A lone histidine sits among the methionines of this binding site, on a strand of a DUF3617 domain-containing protein from Alcanivorax.

The target sequence: MKASLALFTSLLLLAPIAQAGEMTPGQWNLSVELDAPGIPEQMRKQVQYDCINAKEASDPEAALRNSWKEDNCSAGEIKHSGNTMRWSADCTMPGTKVKTRVTGKMVLHDSKHYTSEMTMSGNNHSMKTRIDGKWAGSECTE

The starting design, a 78-residue minibinder: VDFSLAKSMSPDEIAAFLKANKDEPFSLKVRQLIAVIENLIAPKKTSFGAKRVFSRIIYQFVAELDKVYQEELAEANS

Predicted complex (target, then binder):
Amino acid sequence: MKASLALFTSLLLLAPIAQAGEMTPGQWNLSVELDAPGIPEQMRKQVQYDCINAKEASDPEAALRNSWKEDNCSAGEIKHSGNTMRWSADCTMPGTKVKTRVTGKMVLHDSKHYTSEMTMSGNNHSMKTRIDGKWAGSECTE
Amino acid sequence: VDFSLAKSMSPDEIAAFLKANKDEPFSLKVRQLIAVIENLIAPKKTSFGAKRVFSRIIYQFVAELDKVYQEELAEANS
Repeated sequence: MKASLALFTSLLLLAPIAQAGEMTPGQWNLSVELDAPGIPEQMRKQVQYDCINAKEASDPEAALRNSWKEDNCSAGEIKHSGNTMRWSADCTMPGTKVKTRVTGKMVLHDSKHYTSEMTMSGNNHSMKTRIDGKWAGSECTE
Repeated sequence: VDFSLAKSMSPDEIAAFLKANKDEPFSLKVRQLIAVIENLIAPKKTSFGAKRVFSRIIYQFVAELDKVYQEELAEANS
């Protein structure tokens, strides 16, 4: 009785992979609003572009943590709940002791639309930034 | 002080330049623009590319700072 060798299959890797919070890679159009003392009215709203690569798009939280390493941030905290990510961190400019407190929120409404808001404060000055980001295409232009 | 020089500097060089001139008797308007630039250079925290986006915005504010300061100098000499 040796005919039992071919019917078992290891399908452990066929489980559905549910990925929440992924972005679509490519070119994103950003509506940016800046709110701080001294900003001329005509400079408060910006139209900007961002190229988001596949690695950043697949793991937005990791992309944020990596940005903190590049920016000398410490005491960072990220809380992720559903489609919303909240963070806080203390960051310093390189070569100075000036600290900027950063708090923020990002909502990924779907893979092609996010909004975020953050507050940056330090040295008796604070700035609020709001971003509405929408995917514009698979190819980045600059 | 010549803020037009900052247009060709990296963000870190701009920060050092502004710090080197912190004791200048700048007007409130100029000091506020400097503070905005410093907040744009400091780490920015959104989930993506905020650093890249803010890097582009920094130079718009450097140009505005240069313009405002030159206007104040011209007014003082009139």

That histidine is the target's H125, and the binder's third helix lies against it. A loop and the fourth helix continue across the site, meeting both hydrophobic and polar surfaces. Each mutant is compared with the working design, the best one so far, and residues belong to the binder unless assigned to the target. All structures and binding effects here are computed estimates that only experiments could confirm.

Does F48->Y push affinity up or down?

Prediction: Neither, it seems. In the binder's loop, phenylalanine rests against target residues M23, P60 and M106. Tyrosine keeps these partners and adds the target's M85, suggesting that either aromatic ring suits this hydrophobic patch. F48 stays.

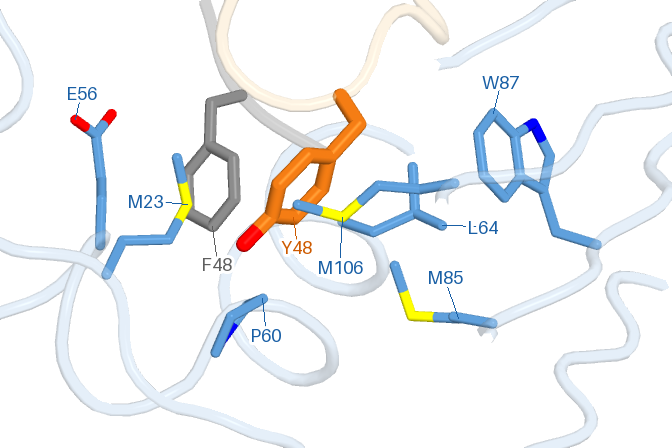
F48->Y, with the old side chain gray, the new one orange, and target residues including M23, P60, M85 and M106 blue. Only one of the repeated predictions is pictured each time, with dashes for its possible hydrogen bonds; the discussion ignores those that don't recur across predictions.

What effect does Q60->E have on affinity?

Prediction: Nothing discernible. Glutamine on helix 4 hydrogen-bonds to the target's Q46, and glutamate reaches its Q48 as well. Both side chains can accept hydrogen bonds, which may make them interchangeable here. The working design keeps Q60.

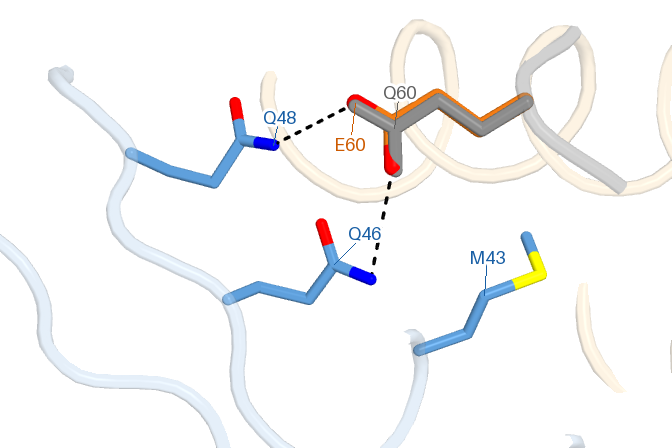
Q60->E beside target residues M43, Q46 and Q48.

Is the mutant combining L33->H and F48->V worth pursuing?

Prediction: No, it is expected to bind worse. Position 33 on helix 3 only grazes the target's G38 and P40 either way. Valine at 48, however, loses the target's M23, P60 and M106. Removing the ring is the likelier cause, though the changes are not tested separately. Both are dropped.

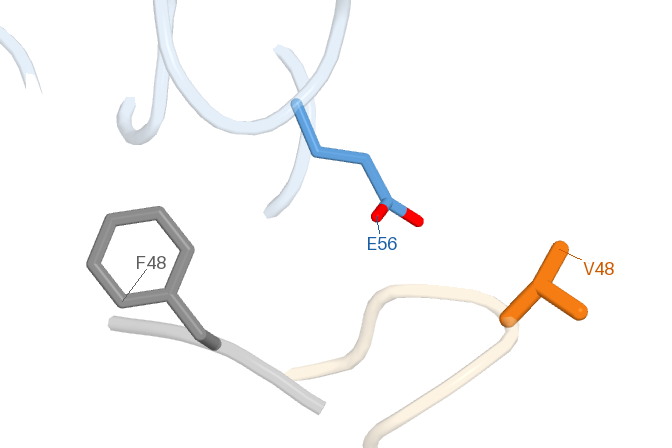
F48->V near the target's E56, with the old binder laid onto the new pose.

How do K19->E and N39->F together change affinity?

Prediction: They probably raise it. On helix 2, glutamate settles against the target's T96, which lysine only brushes. On helix 3, phenylalanine trades asparagine's hydrogen bond to the target's H125 for broad contact with its T100, M120, S121, H125, S126 and M127. Neither change can claim the gain alone, and both enter the working design.

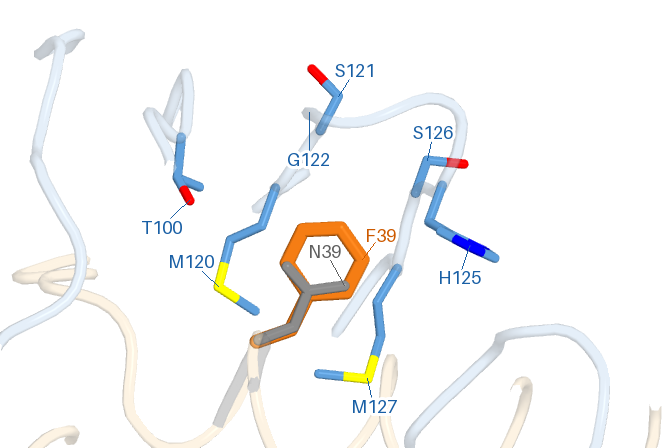
N39->F among target residues including M120, H125 and M127.

Would you expect R52->K to move affinity up or down?

Prediction: Apparently neither. Arginine on helix 4 forms salt bridges with the target's D50 and E56 and a hydrogen bond to its C51 backbone. Lysine keeps the charge but makes only glancing contact. The contacts don't explain why this costs so little. R52 remains.

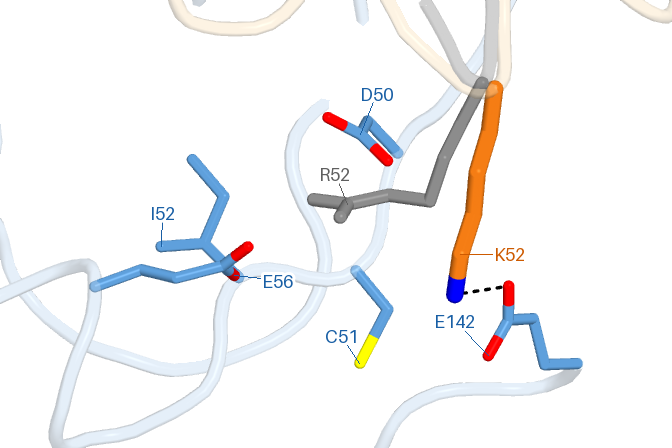
R52->K near target residues D50, C51, E56 and E142.

What does A50->Y do to affinity?

Prediction: It has no clear effect. This loop alanine scarcely reaches the target's I131, whereas tyrosine hydrogen-bonds to its S116 and lies against its M118, T129 and I131. Meanwhile, K45 loses a salt bridge to the target's D71, possibly offsetting the added contact. Alanine stays.

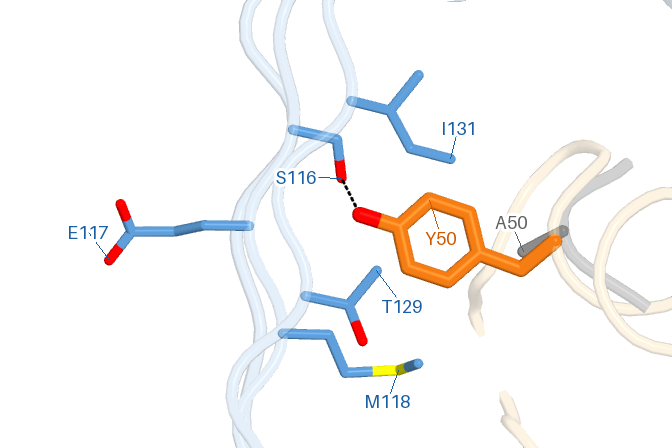
A50->Y with target residues S116, M118, T129 and I131.

Is A15->Q with K51->W worth pursuing?

Prediction: Not for binding, which looks unchanged in the model. Glutamine on helix 2 keeps alanine's contact with the target's M93 and adds its P94. Tryptophan on helix 4 gives up lysine's salt bridge to the target's E70 and finds no stable partner. The effects may cancel or both be small, and neither change is kept.

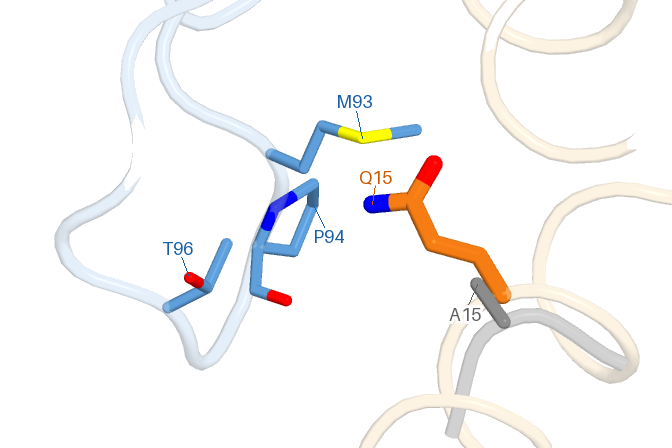
A15->Q beside target residues M93, P94 and T96.

How does Q60->E change affinity in the current working design?

Prediction: It probably leaves it unchanged. This time both side chains simply hydrogen-bond to the target's Q46. That neutral partner seems indifferent to the added charge, and Q60 stays.

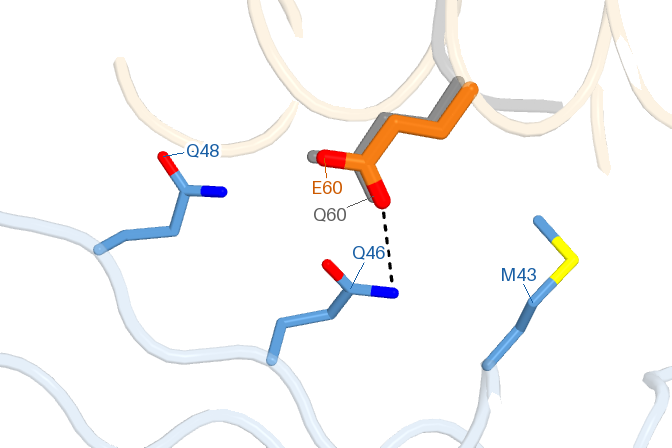
Q60->E with the target's M43, Q46 and Q48.

Does E19->D send affinity up or down?

Prediction: Neither direction, it seems. Aspartate is a carbon shorter but retains the negative charge and the contact with the target's T96, so the extra reach appears unnecessary. E19 remains.

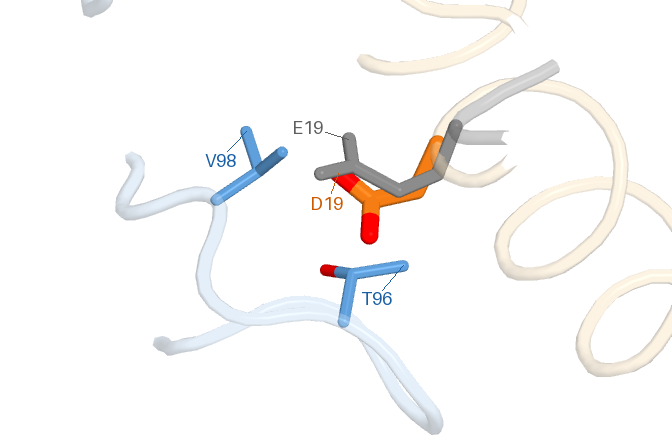
E19->D near target residues T96 and V98.

What is the effect of pairing D12->R with E64->Q?

Prediction: No discernible shift in affinity. On helix 2, arginine loosens aspartate's contact with the target's P94. On helix 4, glutamine sits against the target's P40 and M43 just as glutamate does, a nonpolar contact that presumably needs no charge. Neither change is carried forward.

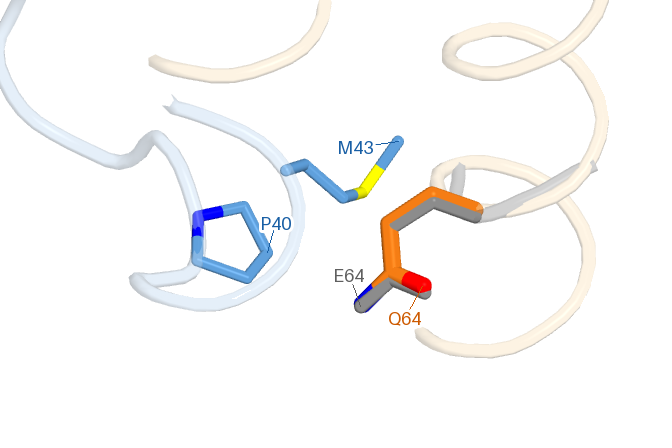
E64->Q beside target residues P40 and M43.

Is V53->A worth pursuing for binding?

Prediction: Yes, it is expected to bind better. Alanine on helix 4 keeps valine's contact with the target's Q48, and K51, R52 and A53 now make backbone hydrogen bonds with the target's D50. The smaller side chain plausibly lets the start of the helix sit closer. That appears to outweigh losses elsewhere, including K45's salt bridge to the target's D71. A53 joins the working design.

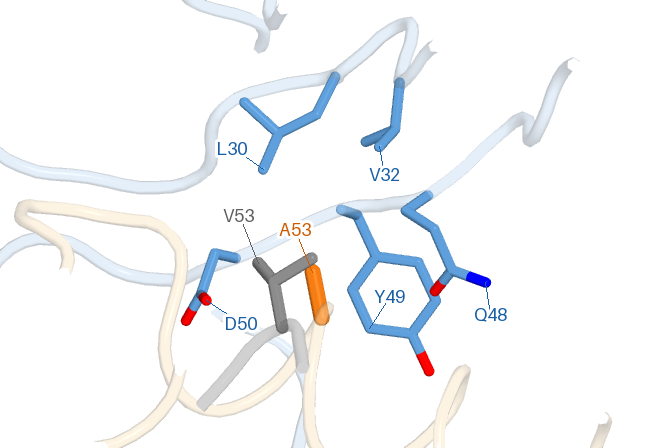
V53->A with target residues including Q48, Y49 and D50.

How does combining R56->H and I57->Y change affinity?

Prediction: It probably lowers it sharply. In the working design, R56 hydrogen-bonds to the target's Q48 and the backbone of its Y49, while I57 nestles against the target's V32, Q46 and Q48. The mutant cannot be placed reliably, so its contacts are unknown. Histidine may lack the reach, or tyrosine may crowd helix 4 off the strands. Both changes are discarded.

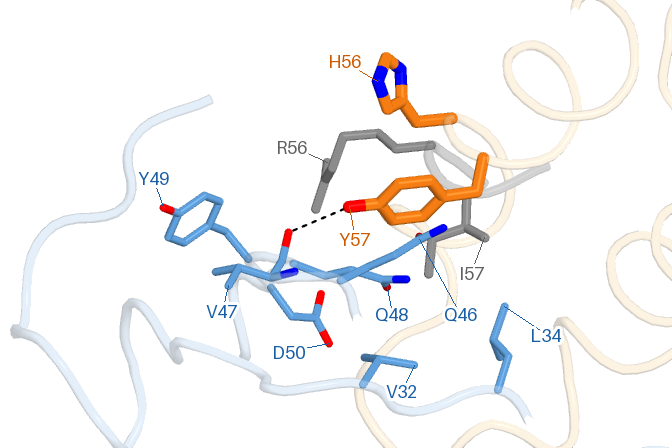
R56->H and I57->Y with target residues including V32, Q46, Q48 and Y49.

Which way does P43->F push affinity?

Prediction: Up. Proline on helix 3 touches the target's M118 and M120, and phenylalanine extends that contact to its V102, T119, M127 and T129. Flexible methionines mould well around aromatic rings, so better filling of this patch is a likely reason. Replacing proline may also relax the helix, and K45 regains its salt bridge to the target's D71. F43 is carried forward.

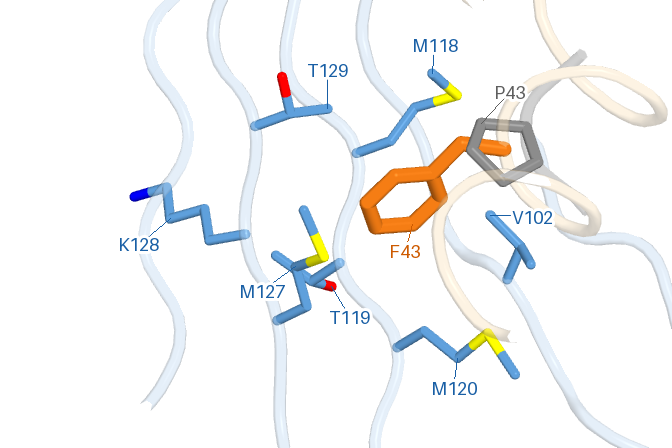
P43->F among target residues including V102, M118, M120 and M127.

What effect does L33->G have on affinity?

Prediction: None to speak of. Leucine only skims the target's G38 and P40, and glycine makes no lasting contact, so there seems little to lose at the interface. L33 stays.

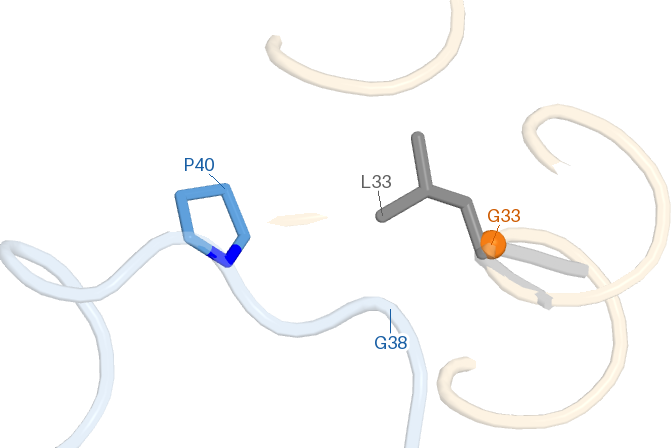
L33->G near target residues G38 and P40.

Is the reversal F39->N worth pursuing?

Prediction: Not for binding, which is computed to be about the same. Asparagine still touches the target's M120 and M127 and hydrogen-bonds to its H125 backbone, perhaps compensating for the missing ring. Phenylalanine is thus dispensable in this setting, though that doesn't settle its earlier contribution alongside K19->E. F39 remains.

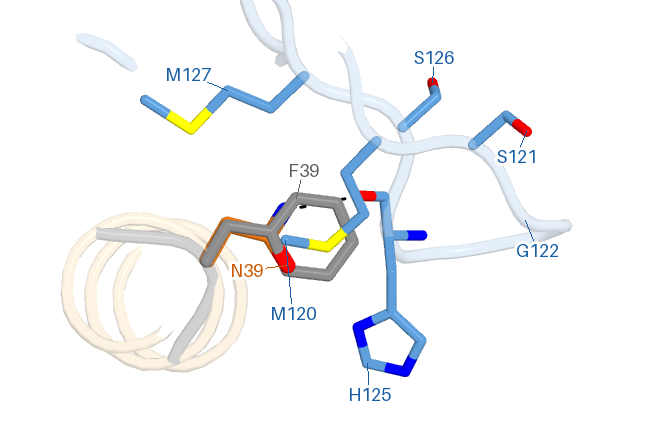
F39->N beside target residues including M120, H125 and M127.

How does E19->D change affinity with F43 and A53 in place?

Prediction: It probably stays the same. Glutamate touches the target's G95 and T96, while the shorter aspartate holds only the latter, and K45 loses its salt bridge to the target's D71. Either acid again seems adequate beside this loop, and E19 is kept.

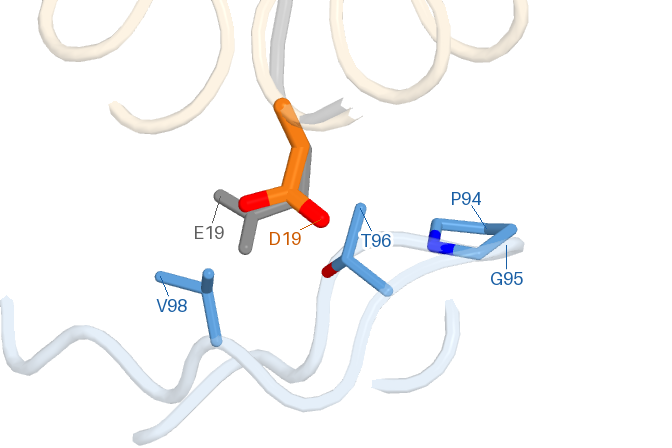
E19->D with target residues P94, G95, T96 and V98.

The best design of the series carries K19->E, N39->F, P43->F and V53->A, and is predicted to bind far better than the start.

Its sequence: VDFSLAKSMSPDEIAAFLEANKDEPFSLKVRQLIAVIEFLIAFKKTSFGAKRAFSRIIYQFVAELDKVYQEELAEANS

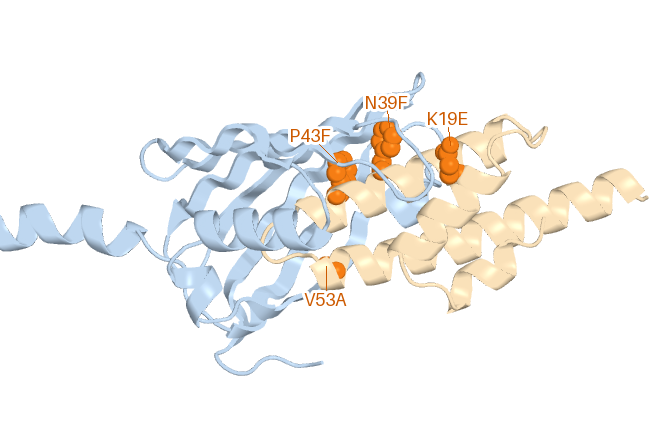
The whole final complex, with the target pale blue, the binder pale orange, and side chains that differ from the start as orange spheres.

So what does this target want? The predictions favor aromatic rings on its hydrophobic patches: phenylalanine at binder position 43 against the target's M118, M120 and M127, and phenylalanine or tyrosine at 48 against its M23, P60 and M106. At 53 they favor small alanine over valine, with backbone hydrogen bonds to the target's D50. They also favor keeping the long, hydrogen-bonding R56 and hydrophobic I57 together along the strand bearing the target's Q48.

Other positions allow a choice: either acid at 19, phenylalanine or asparagine at 39, and glutamine or glutamate at 60. Extra contact alone, as with tyrosine at 50, need not improve predicted binding. The combinations to avoid are valine at 48 with histidine at 33 and, above all, histidine at 56 with tyrosine at 57.